A binder to this site on a bacterial thioesterase domain-containing protein faced a mixed chemical problem. Hydrophobic side chains lay among charged ones, across helices, strands and glycine-containing loops, so covering the nonpolar surface also meant accommodating polar groups that would otherwise face water.

Target sequence: MNDTLKERLGLFGQHGYDRSLVGMEVLEAEGGRARARLPVGEPVQNLGGALHGGAVATLVDVVGTLAIMTADREGRPGVSTDLNVSWFSPAPGDSTVLVEATVLKSGRTLAFVQVDIRREKDGVLVAQGRMTKFLS

Starting nanobody: EVQLVESGGGLVQAGGSLRLSCAASGFTFSVNNMGWYRQAPGKQRVVVASINLFGNTDYPDSVKGRFTISRDNAKNTVYLQMNSLKPEDTAVYYCAKLLFGGLRAAHWGQGTQVTVSS

Residues are numbered sequentially along each chain, not by an antibody convention, and CDR1 to CDR3 are the nanobody's binding loops. All structures and changes in binding were computed, not measured. Each variant was made from, and compared with, the working design, the best obtained up to that point.

## Variant 1: CDR2

Asn52Asp gave a large predicted gain and was carried forward. The starting nanobody could not be placed reliably on the target, whereas Asp52 lay against target Leu11 and Phe12 and hydrogen-bonded to the Phe12 backbone. Since the two side chains are similar in size, the carboxylate probably made the difference.

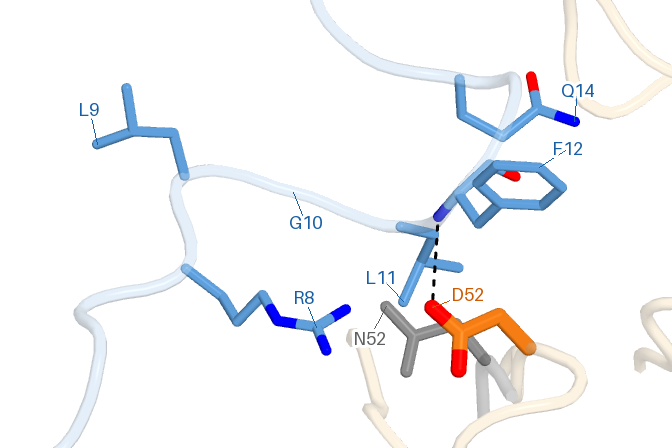
Asn52Asp beside target Arg8, Leu11 and Phe12, with the old side chain gray, the new one orange and target residues blue. Dashes in these pictures mark polar contacts in a single prediction; some don't hold up in repeat predictions, and the text doesn't count them.

## Variant 2: CDR3

Phe100Met was computed to be unfavorable. Both residues contacted target Phe12, Gly13, Leu21, Met24 and Val62, and both made main-chain hydrogen bonds with Gly23 and Met24. With the partners unchanged, a rigid ring may simply have filled this hydrophobic space better than a flexible thioether.

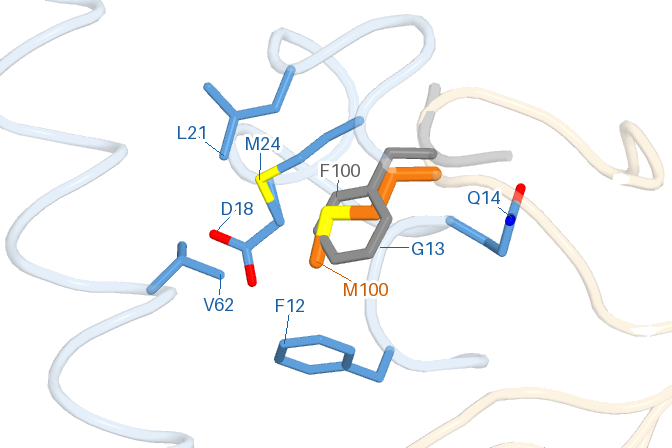
Phe100Met among target Phe12, Leu21, Met24 and Val62.

## Variant 3: CDR3

A predicted gain followed Ala106Asp, which entered the working design. Alanine had made no lasting contact, and aspartate sat near the like charge of target Glu25. That pairing would ordinarily repel, so the contacts did not explain the gain.

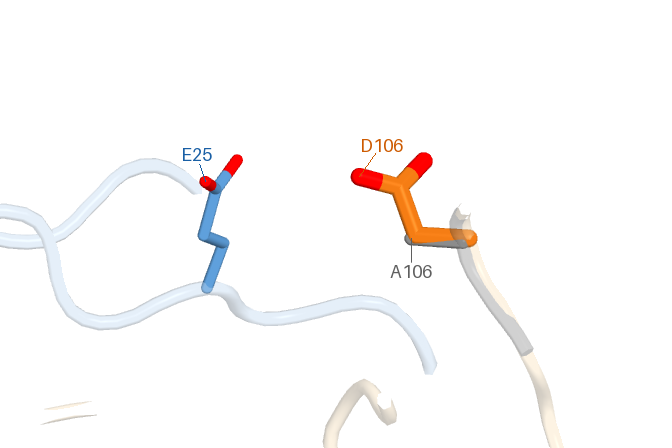
Ala106Asp near target Glu25.

## Variant 4: CDR2 and CDR3

Ile51Phe/Phe54Trp/Phe100Val brought a large predicted loss and left no dependable binding geometry. Binder Ile51 had only grazed target Leu11, but Phe54 had rested on target Phe12, Leu66 and Met69, and binder Phe100 had occupied its hydrophobic niche. Resizing both aromatic residues plausibly disrupted packing, although no single mutation could be blamed.

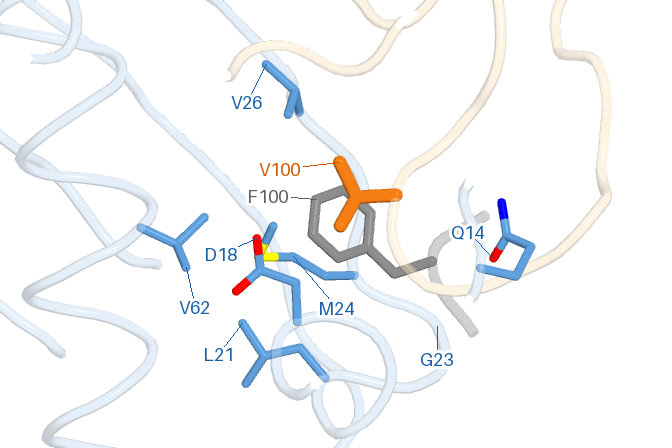
Phe100Val with target Leu21, Met24 and Val62.

## Variant 5: All three loops

Ser30Arg/Asn56Gly/Arg104Lys left predicted binding essentially unchanged and was not adopted. Unlike serine, Arg30 engaged the target, forming a salt bridge with Glu30 and a hydrogen bond to the Ala29 backbone. Gly56, however, loosened contact with target Arg8, and Lys104 gave up target Val22. Elsewhere, binder Phe54 gained target Leu5 while binder Val31 lost target Glu28. These changes may have cancelled out.

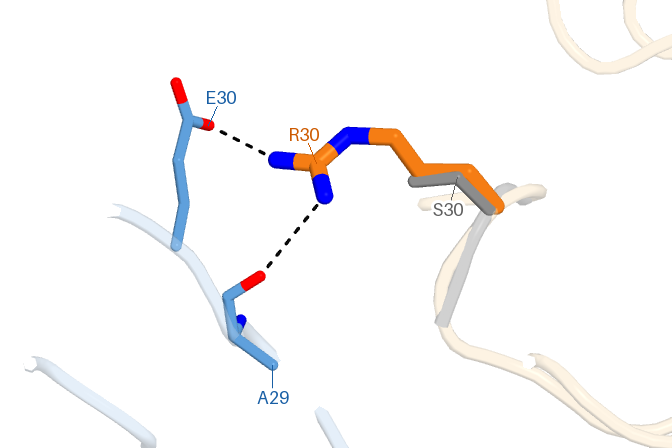
Ser30Arg beside target Ala29 and Glu30.

## Variant 6: CDR3

Leu103Pro/Arg104Lys/Ala105Pro was computed to be favorable, and all three mutations were kept. Leu103 had brushed target Gln14 and Arg104 had lain against target Val22, yet none of the new residues made a persistent contact. Binder Gly102 also lost its backbone hydrogen bond to target Gln14. Contacts thus offered no explanation; the prolines might have stiffened the loop, but their effect was not isolated.

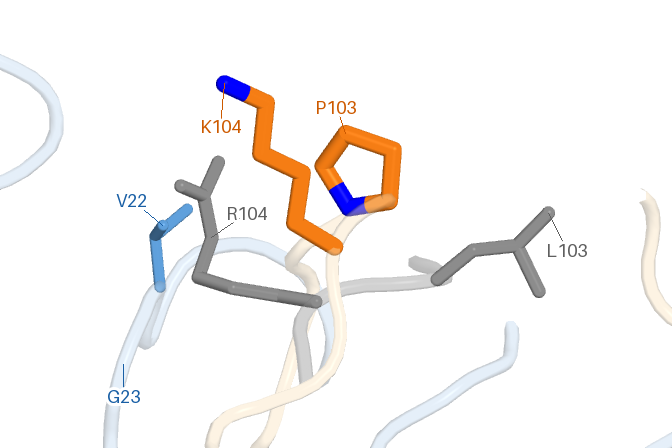
Leu103Pro/Arg104Lys with target Val22 and Gly23.

## Variant 7: All three loops

With Asn32Arg/Ser50Phe/Gly101Gln came a large predicted loss, and the nanobody sat differently. Position 32 lost its hydrogen bond to the target Val26 backbone, and position 50 its slight contact with target Leu11. Gln101 exchanged glycine's main-chain bond with target Gly13 for bonds to the backbones of Phe12, Met24 and Val26, and rested on Glu25 and Val26. These new contacts apparently could not repay the rearrangement.

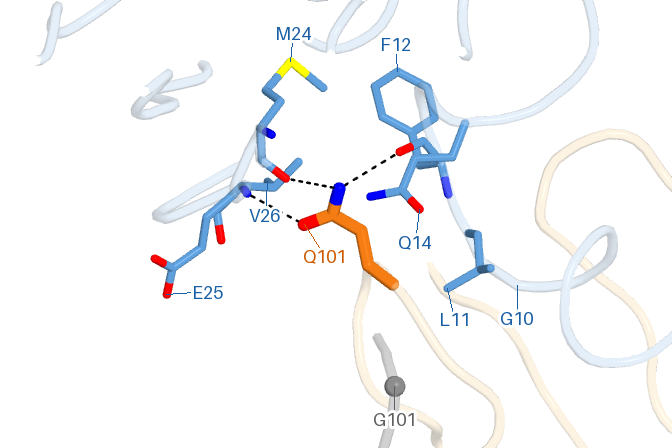
Gly101Gln with target Phe12, Met24, Glu25 and Val26, the old binder superimposed on the new pose.

## Variant 8: CDR2

Thr57Tyr was computed to be about neutral, so threonine stayed. Threonine had skimmed target Leu11, and tyrosine made only glancing contacts with target Leu5, Lys6 and Leu11. The ring probably buried too little surface to matter.

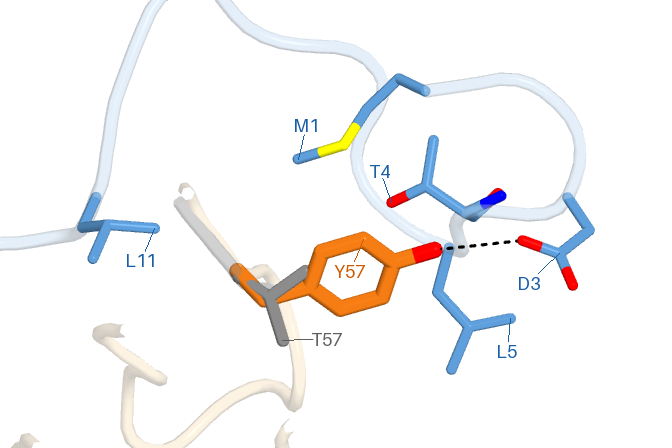
Thr57Tyr near target Leu5 and Leu11.

## Variant 9: CDR2 and CDR3

Asp52Ser/Asn56Gly/Leu99Arg was computed to be strongly unfavorable. In the working design, Asp52 formed a salt bridge with target Arg8 besides engaging Leu11 and Phe12; serine instead contacted Gly10 and the Leu9 backbone. Gly56 also lost target Arg8. Arg99 kept its backbone bond to target Gln14 and its contact with Gly23, but shed Met24 and Glu25. Either loop, or both, could have caused the loss.

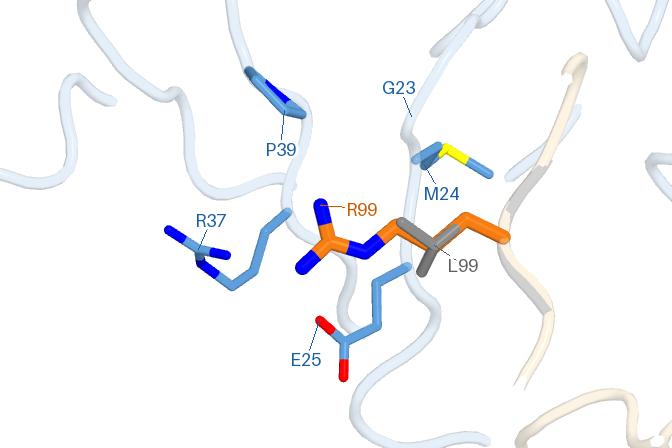
Leu99Arg with target Gly23, Met24 and Glu25.

## Variant 10: CDR2

Phe54Ile produced a predicted loss. The ring had spanned target Phe12, Leu66 and Met69, whereas isoleucine reached only Met69. Binder Leu53 picked up target Leu66, seemingly without compensating. This patch appeared to need reach as well as hydrophobicity.

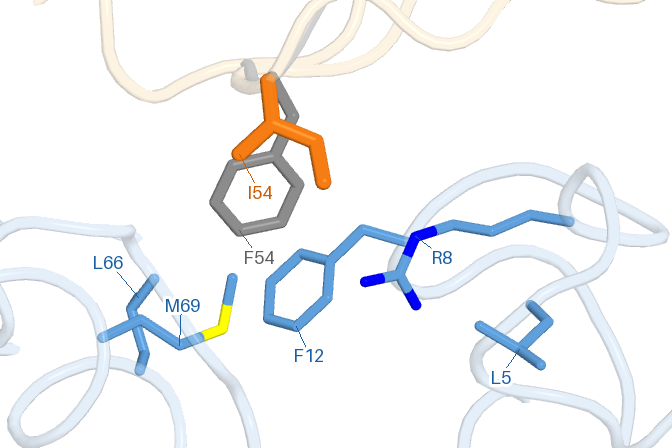
Phe54Ile beside target Phe12, Leu66 and Met69.

## Variant 11: All three loops

For Asn32Asp/Asp52Glu/Phe100Tyr the predicted loss was large, and no reliable complex emerged. The original residues had all hydrogen-bonded to the target backbone, at Val26, at Phe12, and at Gly23 and Met24, respectively. An added charge, methylene or hydroxyl looks conservative, but any of them might have upset such closely fitted positions.

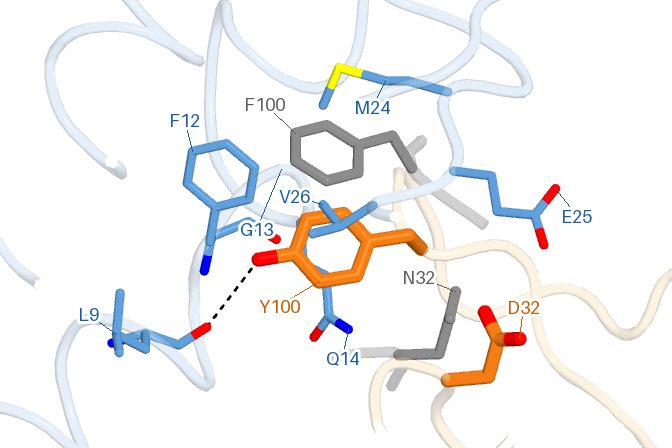
Asn32Asp/Phe100Tyr with target Phe12, Gly13, Met24 and Val26.

## Variant 12: CDR2 and CDR3

Asn56Gly/Asp58Ala/Leu98Trp led to a large predicted loss, with the nanobody's placement uncertain. Asn56 and Asp58 had lain against target Arg8 and Leu11, respectively, while Leu98 had no regular partner on the target. Trimming the first two or crowding the binder's own structure with tryptophan could have been responsible.

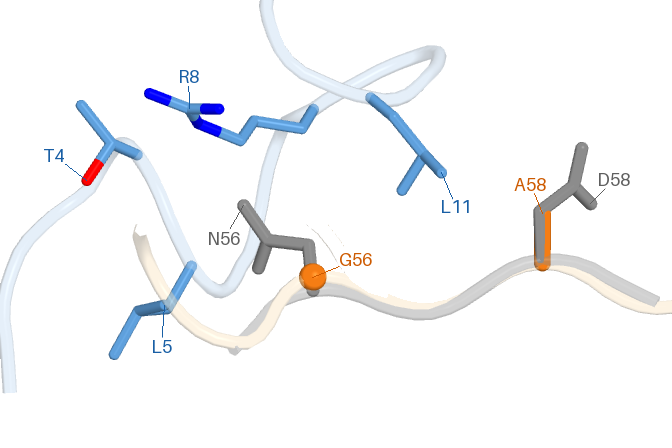
Asn56Gly/Asp58Ala with target Arg8 and Leu11, the variant superimposed on the earlier design's pose.

## Variant 13: CDR3

Leu99Trp was computed to be highly unfavorable. Leucine had covered target Gly23, Met24 and Glu25 while its backbone bonded to Gln14; with tryptophan, no binding mode could be trusted. The indole was probably too bulky for this close approach.

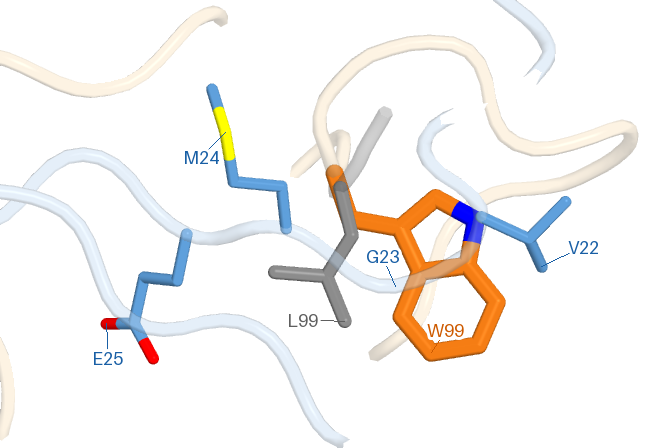
Leu99Trp with target Gly23, Met24 and Glu25.

## Variant 14: CDR2

Leu53Tyr resulted in a predicted loss. Tyrosine retained leucine's contact with target Phe12 and added Leu66, so the contacts alone did not account for it. One possibility was the cost of bringing a hydroxyl into nonpolar surroundings.

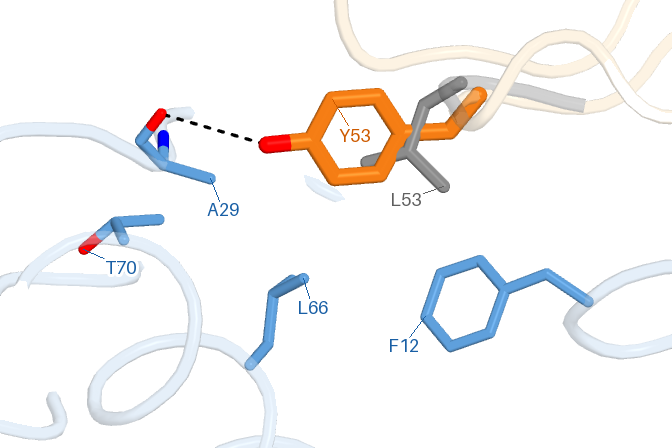
Leu53Tyr beside target Phe12 and Leu66.

## Variant 15: CDR2

Asp52Trp incurred a large predicted loss. Tryptophan lay against target Leu9, Phe12 and Met69 but forfeited the Arg8 salt bridge and the Phe12 backbone bond. Binder Ser50, Phe54 and Asn56 found new partners, while binder Thr28 and Asn32 lost hydrogen bonds and Leu53 left target Phe12. The bulk seemed to disturb CDR1 as well as CDR2.

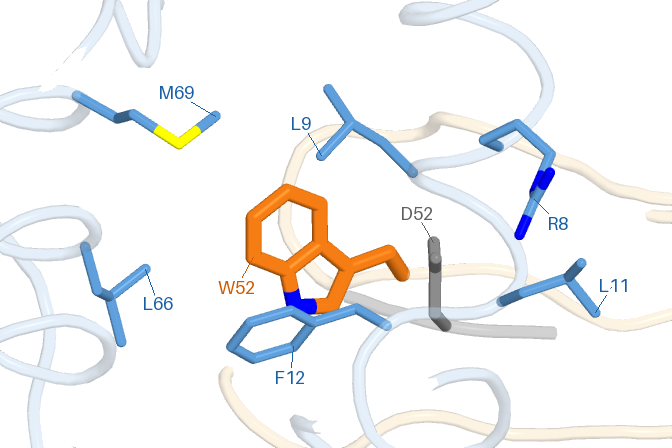
Asp52Trp among target Arg8, Leu9, Phe12 and Met69.

## Variant 16: CDR1

Val31Ile was computed to be unfavorable. Isoleucine still touched target Val26, Leu27 and Glu28, but no longer Ala29. Binder Thr28 and Asn32 lost their hydrogen bonds to the target backbone at Leu27 and Val26, suggesting that one extra carbon had nudged CDR1 away from the strand.

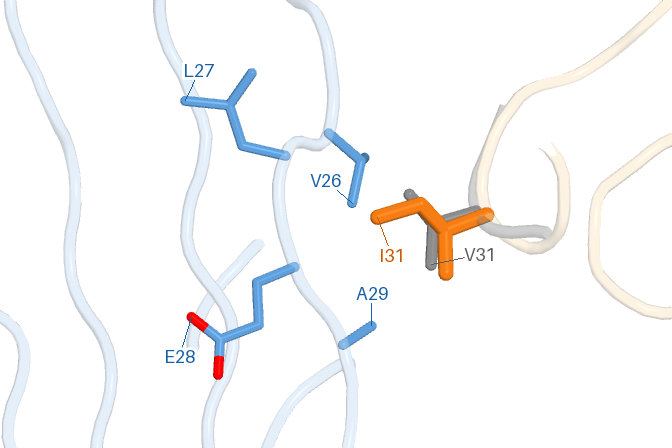
Val31Ile along target Val26, Leu27, Glu28 and Ala29.

## Variant 17: CDR3

Leu99Gly caused a large predicted loss. The backbone bond to target Gln14 survived, but packing against Gly23, Met24 and Glu25 vanished, and binder Phe100 lost target Asp18. Together with the tryptophan result, this implied a need for a side chain of intermediate size.

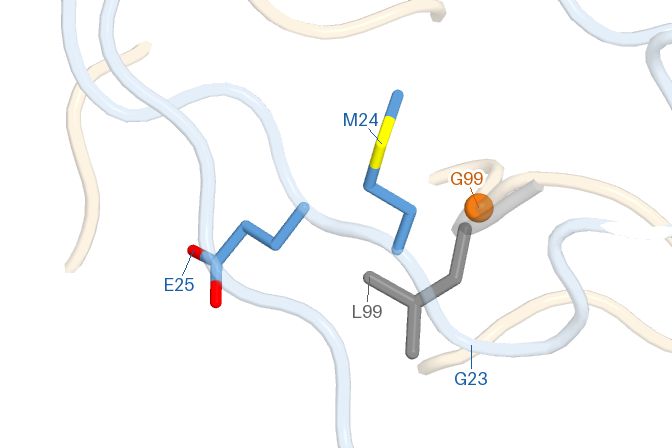
Leu99Gly beside target Gly23, Met24 and Glu25.

## Variant 18: CDR2

Asp52Leu was computed to be strongly unfavorable. Leucine touched target Gly10 and Leu11 but replaced neither the Arg8 salt bridge nor the Phe12 hydrogen bond. Binder Asn56 and Phe100 gained contacts, while Phe54 lost target Phe12. As leucine branches much like aspartate, shape alone appeared insufficient here.

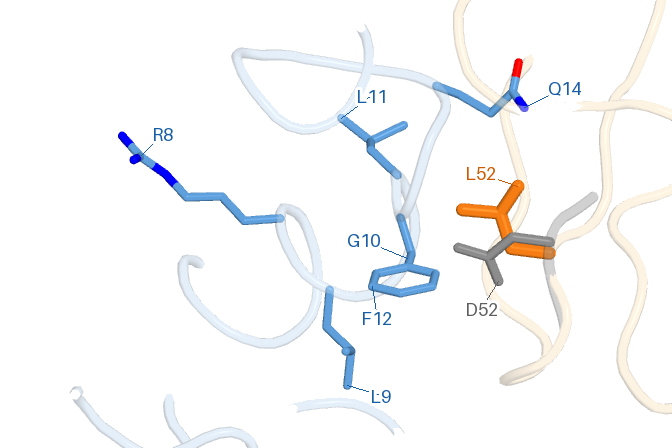
Asp52Leu with target Arg8, Gly10, Leu11 and Phe12.

## The resulting design

The best design was variant 6, which carried Asn52Asp/Leu103Pro/Arg104Lys/Ala105Pro/Ala106Asp. It had a confidently modelled interface and a large predicted gain over the start.

Final sequence: EVQLVESGGGLVQAGGSLRLSCAASGFTFSVNNMGWYRQAPGKQRVVVASIDLFGNTDYPDSVKGRFTISRDNAKNTVYLQMNSLKPEDTAVYYCAKLLFGGPKPDHWGQGTQVTVSS

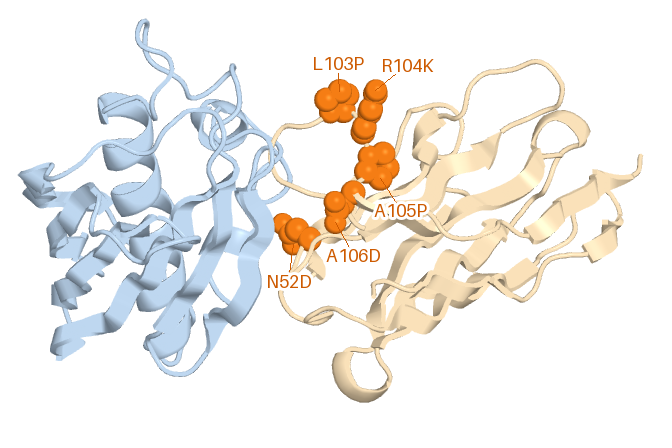
The final complex, with the target pale blue, the binder pale orange and side chains differing from the start as orange spheres.

The predictions favored a short carboxylate at binder position 52, engaging target Arg8 and the Phe12 backbone, amid closely fitted hydrophobic residues. On the binder, these were phenylalanines at 54 and 100, both against target Phe12, leucines at 53 and 99, and valine at 31. Binder Thr28, Asn32, Asn33, Phe100 and Gly101 hydrogen-bonded to the target backbone, and Lys97 paired with target Glu25. Pro103, Lys104 and Pro105 as a group, and Asp106 separately, were also favored in the binder, for reasons the contacts did not reveal.

The predictions argued against an amide or hydrophobic side chain at 52, nonaromatic replacements at 54 and 100, extra bulk at 31 and 53, and either extreme of size at 99. New contacts were a poor guide on their own, particularly when they came at the expense of existing hydrogen bonds to the target backbone.